The target is a putative toxin-antitoxin system toxin component of the PIN family, from Lichenicola.

Target sequence: MNVVIDASTIIGAALKVDSIPRQALLVTVLSHELVLSLPVFEEISEVLSRKKFARSIPEEVRTEILGMLLMSGLVVIPEETVCECRDPGDDIYLEAALAAGADVIVSSDADLLVMDPWRGIRILRPREFLELVGAGAGETT

Starting minibinder, 64 residues: MKEELLKSFLKLKKNINLEGFSPEDLRRLVRYFAEFFLKRNGSDDSEEIEELVEEILDFIKEEQ

In silico complex, binder last:
């Protein structure tokens, strides 16, 4: 599948190694197609760099996650502008999903989740995504 | 160093349609890659980053 992952999920993945968001990221990178755009990558990079995460997310973890995205992500070029989210900053995930023909957006953000399904694209929490692809076994707590 | 750069570029090229990017967007993307590579080698000097960006962009041109 082609899968977009939002910043809320990437933060969850960065905070805890065995977390459900981390499993969703790893399953996407290893068994599916992670979708990025420049705006999506830039938002994730900005959010990971916020001072409120400085103690919780070591610099080495930030670098690892951003490197994983750059090396593994299919970088698409959005062609359609979307202005549908209650938080306009979230429109970038819809735009990337359209450009890639994505099947799923993985998110914990209520402003995105409320829109499921959107133009045939599912918007799922990390656990729901893992259940969909049959990969929820193993390292969950 | 040249071999590490080439390996990194082959991975980037595999995951990106380089022909679809405007020159400005390609430079932005290449800069993120250059920053990542130099940070792994203990550097965040902006002059080194921009020099590596130019080297990478020249490499991309030569492959066309």
């Amino acid at each position: 599948m082609n899968v977009v992952i939002d910043a809320s999920t990437i933060i969850g993945a960065a905070l805890k190694v065995d977390s459900i968001p981390r499993q969703a990221l790893l399953v996407t990178v290893l068994s599916h197609e992670l979708v990025l755009s420049l705006p999506v990558f830039e938002e994730i990079s900005e959010v990971l760099s916020r001072k409120k995460f400085a103690r919780s997310i070591p610099e080495e973890v930030r670098t690892e996650i951003l490197g994983m995205l750059l090396m593994s992500g299919l970088v698409v070029i959005p062609e359609e502008t979307v202005c549908e989210c209650r938080d306009p900053g979230d429109d970038i995930y819809l735009e990337a999903a359209l450009a890639a023909g994505a099947d799923v957006i993985v998110s914990s953000d209520a402003d995105l989740l409320v829109m499921d399904p959107w133009r045939g694209i599912r918007i799922l929490r990390p656990r729901e995504f893992l259940e969909l692809v049959g990969a929820g076994a193993g390292e969950t707590t | 160093m040249k071999e590490e750069l080439l390996k990194s570029f082959l991975k980037l090229k595999k995951n990106i349609n380089l022909e679809g990017f405007s020159p400005e967007d390609l430079r932005r993307l290449v800069r993120y890659f250059a920053e990542f590579f130099l940070k792994r080698n203990g550097s965040d000097d902006s002059e080194e980053i921009e020099e590596l960006v130019e080297e990478i962009l020249d490499f991309i041109k030569e492959e066309q």

Every structure and outcome here is a computed prediction, and none comes from measurement.

The first design changes binder isoleucine 16, a loop residue resting against the target's Val75, to asparagine. Modeling suggests that the binder loses affinity with this swap, so the starting design remains the parent. The variant cannot be placed reliably on the target. A polar amide is probably a poor partner for the hydrocarbon side chain of Val75.

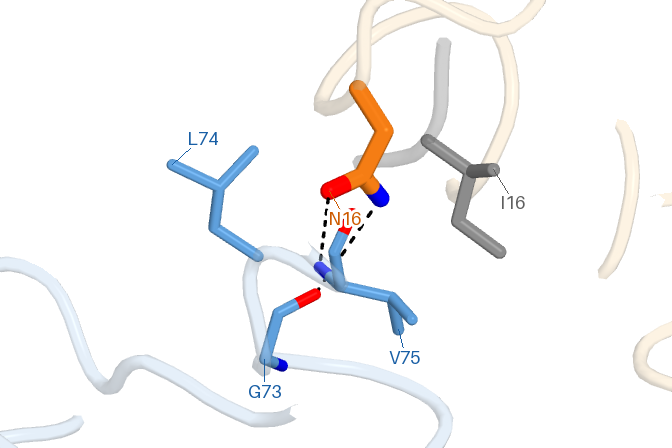
Isoleucine 16 to asparagine, with the old side chain gray, the new one orange, and target Gly73, Leu74 and Val75 blue. Each close-up shows one of several predicted models, with close polar atoms joined by dashes; only those that persist from model to model count as bonds in the text.

The same contact with target Val75 is next tested by changing isoleucine 16 to tryptophan. The predicted call is no real difference, and the parent stays. Trp16 also lies against Val75, which suggests that this spot needs a nonpolar side chain but gains nothing from extra bulk.

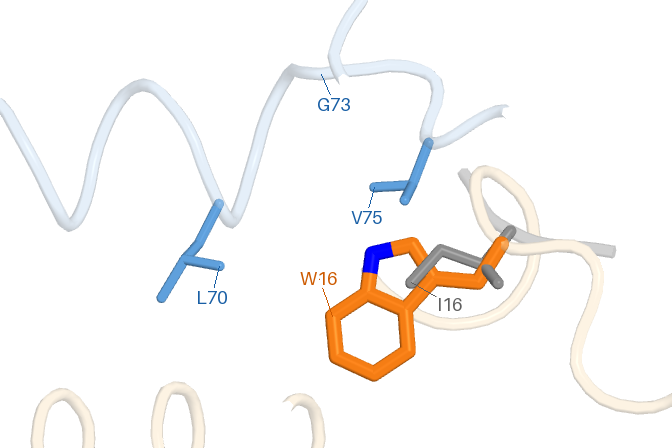
Isoleucine 16 to tryptophan, beside target Leu70, Gly73 and Val75.

In the binder's second helix, arginine 28 to asparagine replaces a residue that forms a salt bridge with target Glu42. In simulations of the complex, this variant is predicted to bind far less favorably than the parent. No dependable pose emerges, but a short, neutral side chain cannot make the salt bridge, and that loss is the likely cause.

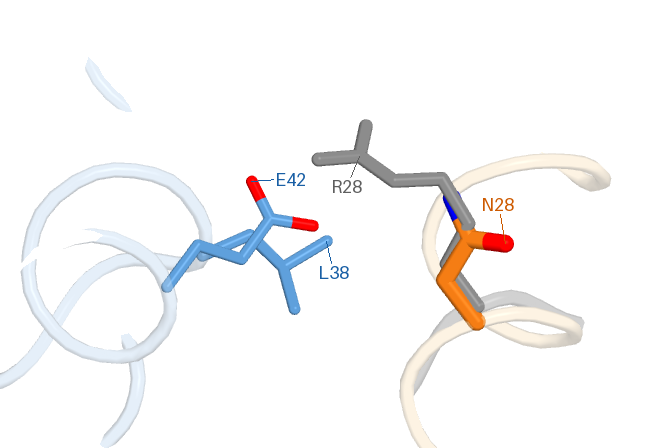
Arginine 28 to asparagine, laid onto the parent's pose near target Leu38 and Glu42.

Glycine 20 to tryptophan alters a binder loop residue that only grazes target Ile77. The swap is predicted to destabilize the complex severely, and it leaves the binding geometry uncertain. There may be no room for so large a ring, or the loop may need a backbone shape that bulky residues resist.

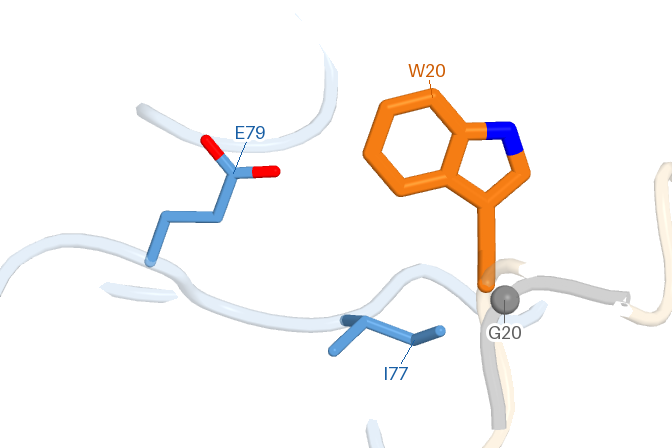
Glycine 20 to tryptophan, overlaid on the parent's pose with target Ile77 and Glu79.

In the binder's first helix, serine 8 to methionine changes a residue at the edge of contact with target Met71. Modeling suggests that the binder gains affinity, and this design becomes the parent. Met8 settles against Met71, and binder Lys13 gains hydrogen bonds to the backbone of target Leu70 and Gly73. The longer, nonpolar side chain probably covers surface that serine hardly reaches, and it may help seat the helix.

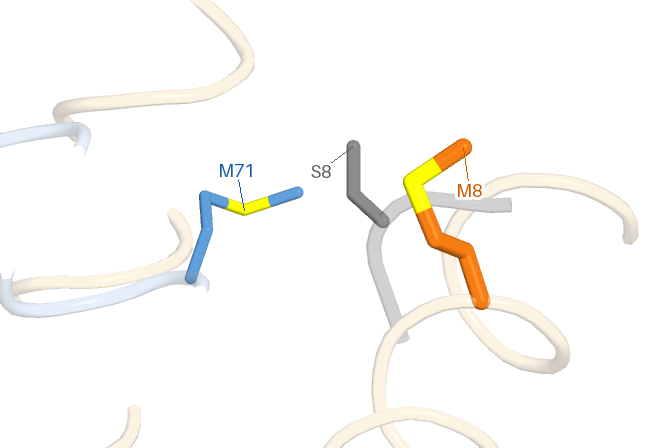
Serine 8 to methionine, next to target Met71.

Tyrosine 32 to phenylalanine removes a hydroxyl from the binder's second helix. Tyr32 lies against target Leu38, Phe41, Glu42 and Leu70, and forms a hydrogen bond with Glu42. The computed call is much worse, with no trustworthy pose to inspect. Phenylalanine keeps the ring but cannot donate a side-chain hydrogen bond, so the link to Glu42 appears important.

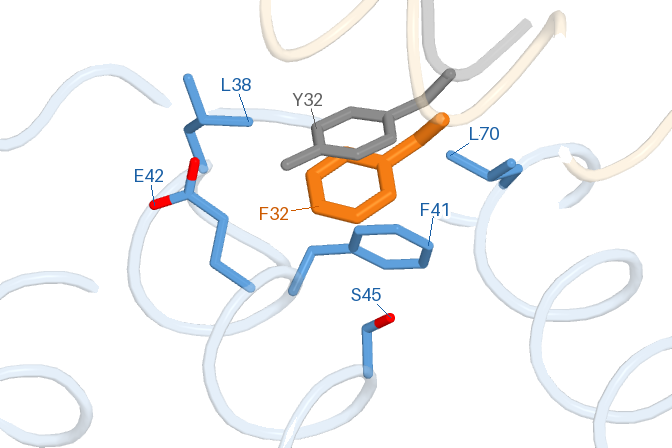
Tyrosine 32 to phenylalanine, among target Leu38, Phe41, Glu42, Ser45 and Leu70.

One position along, phenylalanine 33 to methionine replaces a ring that touches target Leu70 in the parent. In simulations, the variant is predicted to bind less favorably. Met33 still reaches Leu70, but binder Phe36 loses its contact with that residue, and binder Lys13 loses its hydrogen bonds to the target backbone. The rigid ring may hold the surrounding interface in place better than a flexible chain does.

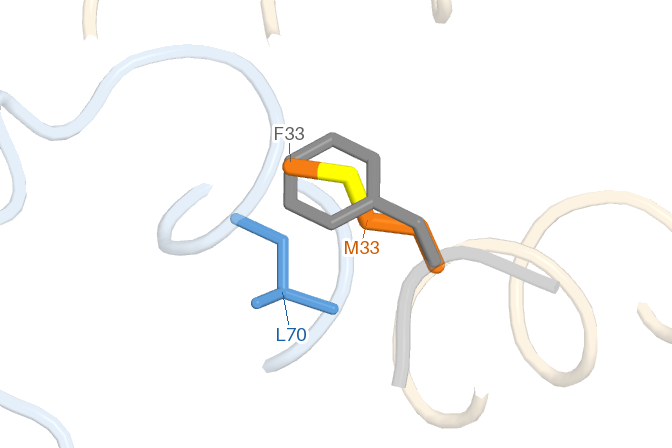
Phenylalanine 33 to methionine, with target Leu70.

Tyrosine 32 to arginine returns to the binder ring that sits among target Leu38, Phe41 and Leu70 and bonds to Glu42. The predicted outcome is a strongly destabilized complex, and the variant's contacts cannot be assigned. Arginine could in principle pair with Glu42, but its long, charged side chain probably fits poorly among those nonpolar neighbors.

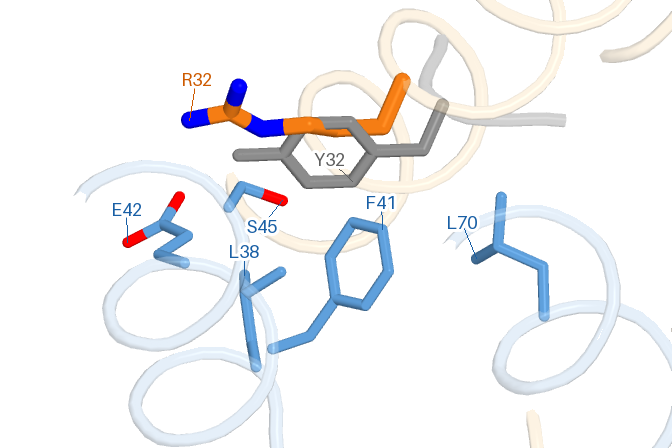
Tyrosine 32 to arginine, shown with target Leu38, Phe41, Glu42, Ser45 and Leu70.

Tyrosine 32 to histidine puts a smaller, polar ring into the same site beside target Glu42. Modeling suggests a gain in affinity, and His32 joins Met8 in the parent. His32 keeps the hydrogen bond and the contacts with target Phe41, Glu42 and Leu70. It no longer reaches target Leu38, and binder Phe36 loses touch with target Met71. A compact ring that can donate a hydrogen bond seems to suit the site, though the contacts alone do not explain its advantage over tyrosine.

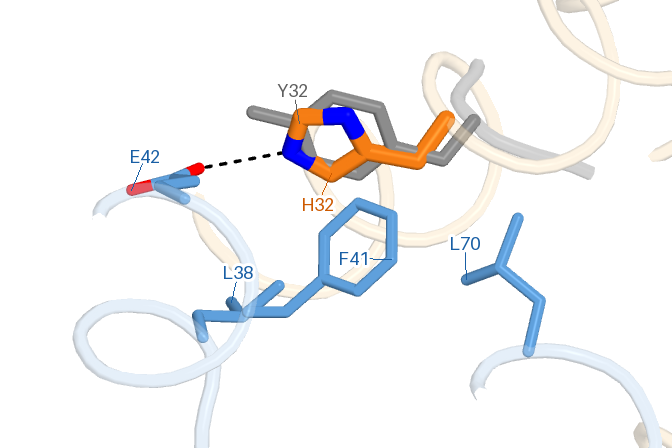
Tyrosine 32 to histidine, among target Leu38, Phe41, Glu42 and Leu70.

Phenylalanine 33 to glycine removes the binder side chain that leans on target Leu70. The predicted call is much worse, and the binder finds no well-defined position. Glycine offers no side chain for packing and tends to weaken helices, so both the interface and the binder's fold may suffer.

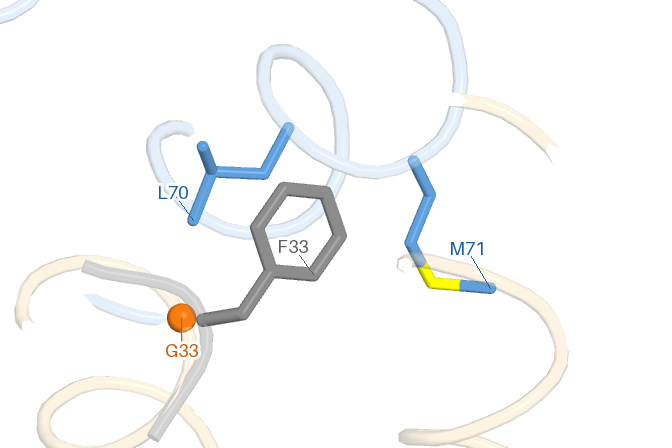
Phenylalanine 33 to glycine, near target Leu70 and Met71.

Phenylalanine 21 to valine changes a binder loop residue that spans target Leu38, Val75 and Ile77. From simulations of the complex, the variant is expected to bind less favorably than the parent. Val21 retains only the contact with Ile77. Although it is nonpolar, it is apparently too short to bridge this hydrophobic patch.

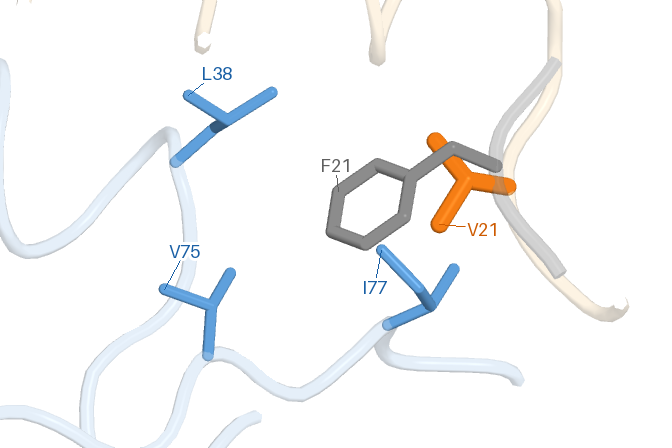
Phenylalanine 21 to valine, with target Leu38, Val75 and Ile77.

Lysine 11 to glutamate reverses a charge in the binder's first helix, at a position with no consistent target contact in the parent. The swap is predicted to destabilize the complex. Both Glu11 and binder Phe33 gain contact with target Met71, so the contacts do not account for the result. One possibility is that a carboxylate is costly to place against this nonpolar surface.

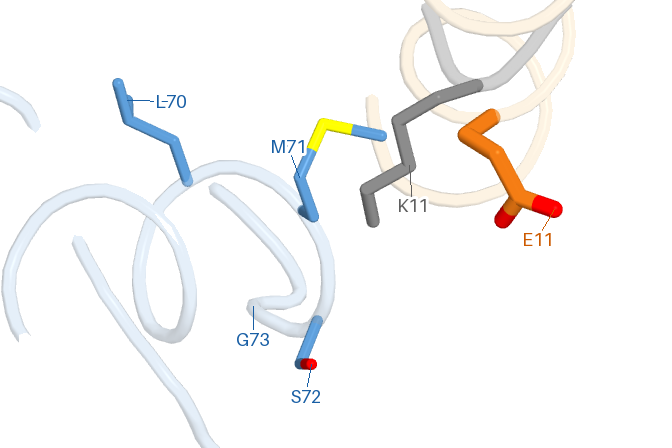
Lysine 11 to glutamate, alongside target Leu70, Met71, Ser72 and Gly73.

Arginine 28 to lysine keeps the positive charge of a binder residue that lies along target Leu38 and forms the salt bridge with Glu42. Modeling suggests that the binder loses affinity. Lys28 only brushes those residues. Charge alone seems insufficient, and arginine's longer reach and flat guanidinium group probably let it engage both partners.

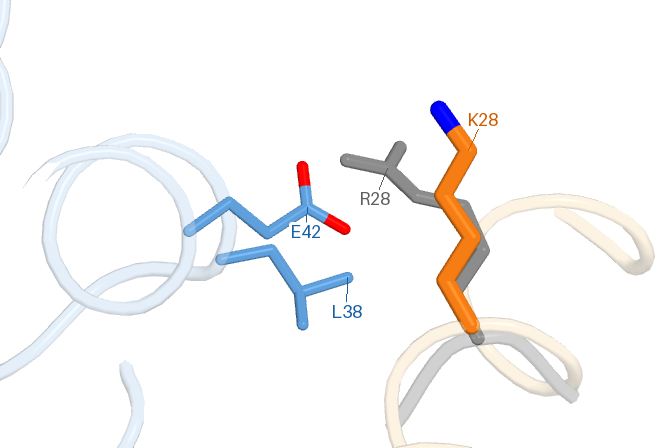
Arginine 28 to lysine, beside target Leu38 and Glu42.

Leucine 29 to phenylalanine enlarges a residue of the binder's second helix that rests on target Leu38. The computed call is worse. Phe29 makes only glancing contact with target Leu38, Leu70 and Val75, while binder His32 and Phe33 both come away from Leu70. The larger ring may prop the surfaces apart where leucine lets them close.

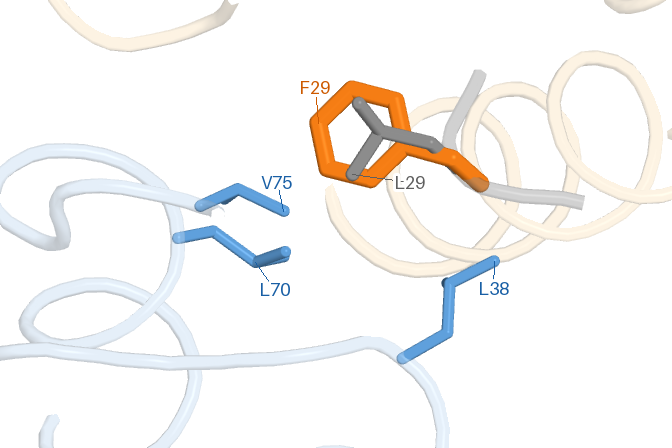
Leucine 29 to phenylalanine, with target Leu38, Leu70 and Val75.

Glycine 20 to isoleucine adds a branched side chain where the binder loop skims target Ile77. In simulations, the variant is predicted to bind far less favorably than the parent, and it has no reliable pose. Together with the tryptophan result, this suggests that the loop cannot accommodate bulk here, even with a hydrophobic target residue nearby.

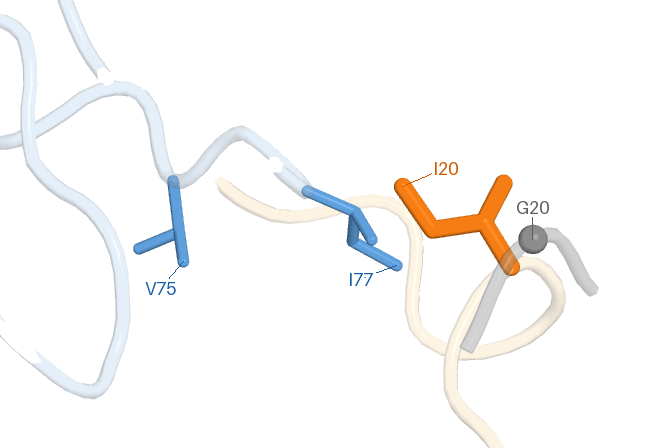
Glycine 20 to isoleucine, near target Val75 and Ile77.

Leucine 12 to phenylalanine alters a residue in the binder's first helix that has no persistent contact with the target. The swap is predicted to stabilize the complex, and Phe12 is carried forward with Met8 and His32. The new ring lies against target Leu70 and Met71. Binder Phe36 regains Met71, while binder Phe33 gives up Leu70. Added size probably helps here because it fills space that leucine leaves open.

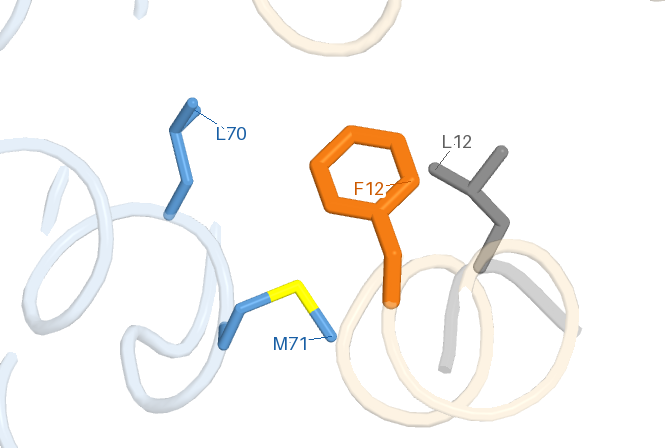
Leucine 12 to phenylalanine, next to target Leu70 and Met71.

Histidine 32 to tryptophan enlarges the binder ring that contacts target Phe41, Glu42 and Leu70 and forms a hydrogen bond with Glu42. Modeling suggests a large loss of affinity. Trp32 keeps that bond and its contacts with Phe41 and Glu42, but trades Leu70 for target Ser45. Binder Asn15 also gains a hydrogen bond to the backbone of target Ser72. Bonding to Glu42 is apparently not enough, and the double ring may be too large to settle against Leu70.

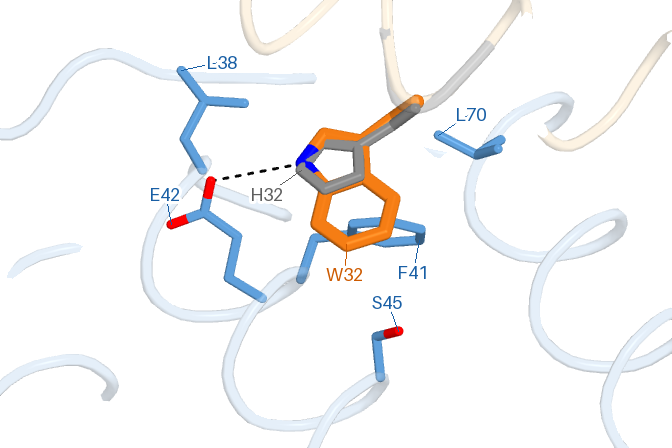
Histidine 32 to tryptophan, among target Leu38, Phe41, Glu42, Ser45 and Leu70.

The next design combines isoleucine 16 to valine, glycine 20 to alanine and glutamate 63 to asparagine. In the parent, Ile16 rests on target Val75, Gly20 grazes target Ile77, and Glu63, in the binder's third helix, has no lasting target contact. The predicted call is better, and all three swaps are kept. Each new residue repeats its predecessor's contact pattern, while binder Phe36 loses contact with target Leu70. The contacts therefore do not explain the gain, and no single swap can take the credit. A side chain as small as alanine's does seem tolerable at position 20, at least in this combination.

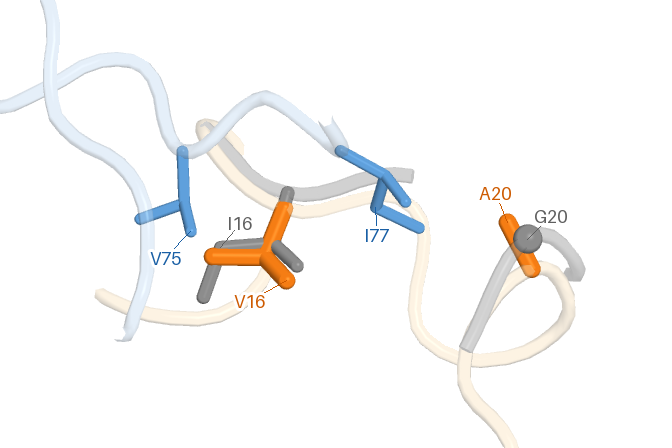
Isoleucine 16 to valine and glycine 20 to alanine, with target Val75 and Ile77.

This design is the best overall. It carries Met8, Phe12, Val16, Ala20, His32 and Asn63, has a confidently modeled interface, and is predicted to bind far more favorably than the starting design.

Final sequence: MKEELLKMFLKFKKNVNLEAFSPEDLRRLVRHFAEFFLKRNGSDDSEEIEELVEEILDFIKENQ

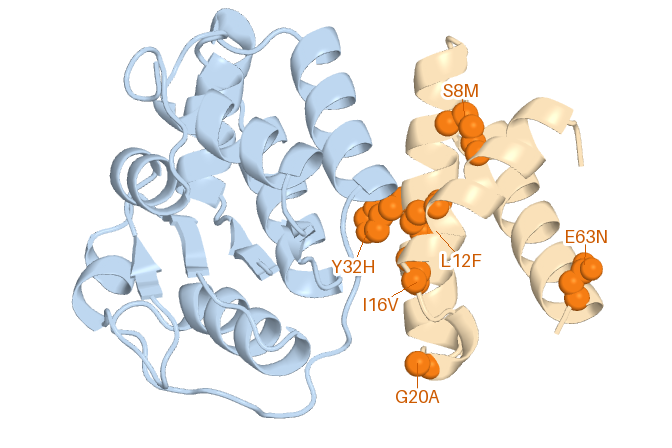
The whole final complex, with the target pale blue, the binder pale orange and the side chains that differ from the start as orange spheres.

The predictions favor a binder that covers the target's nonpolar surface and gives its Glu42 well-fitted polar partners. Those partners are arginine at binder position 28, where neither lysine nor asparagine substitutes, and a modestly sized, hydrogen-bonding ring at 32, where histidine does best and tyrosine comes next.

Around target Leu70 and Met71, the favored binder residues are methionine at 8 and phenylalanine at 12 and 33, although Met8 is not among the steady contacts in the final model. Over target Leu38, Val75 and Ile77, they are phenylalanine at 21, leucine at 29 and a nonpolar residue at 16, where size seems to matter less.

Other binder residues complete the modeled interface but are untested by swaps. Asn15 bonds to the target backbone at Met71 and Val75, Asp25 touches target Leu38, and Phe36 covers target Thr63, Gly67 and Met71. Binder Lys39 forms a salt bridge with target Glu59, though it also sits near the like charge of target Arg62.

In the binder, the predictions argue against bulky residues at 20, a polar amide at 16, glutamate at 11, a larger ring at 29, and giving up the rings at 21 or 33. At position 32, they strongly disfavor losing the hydrogen-bond donor, introducing a long charged chain or enlarging the ring to tryptophan.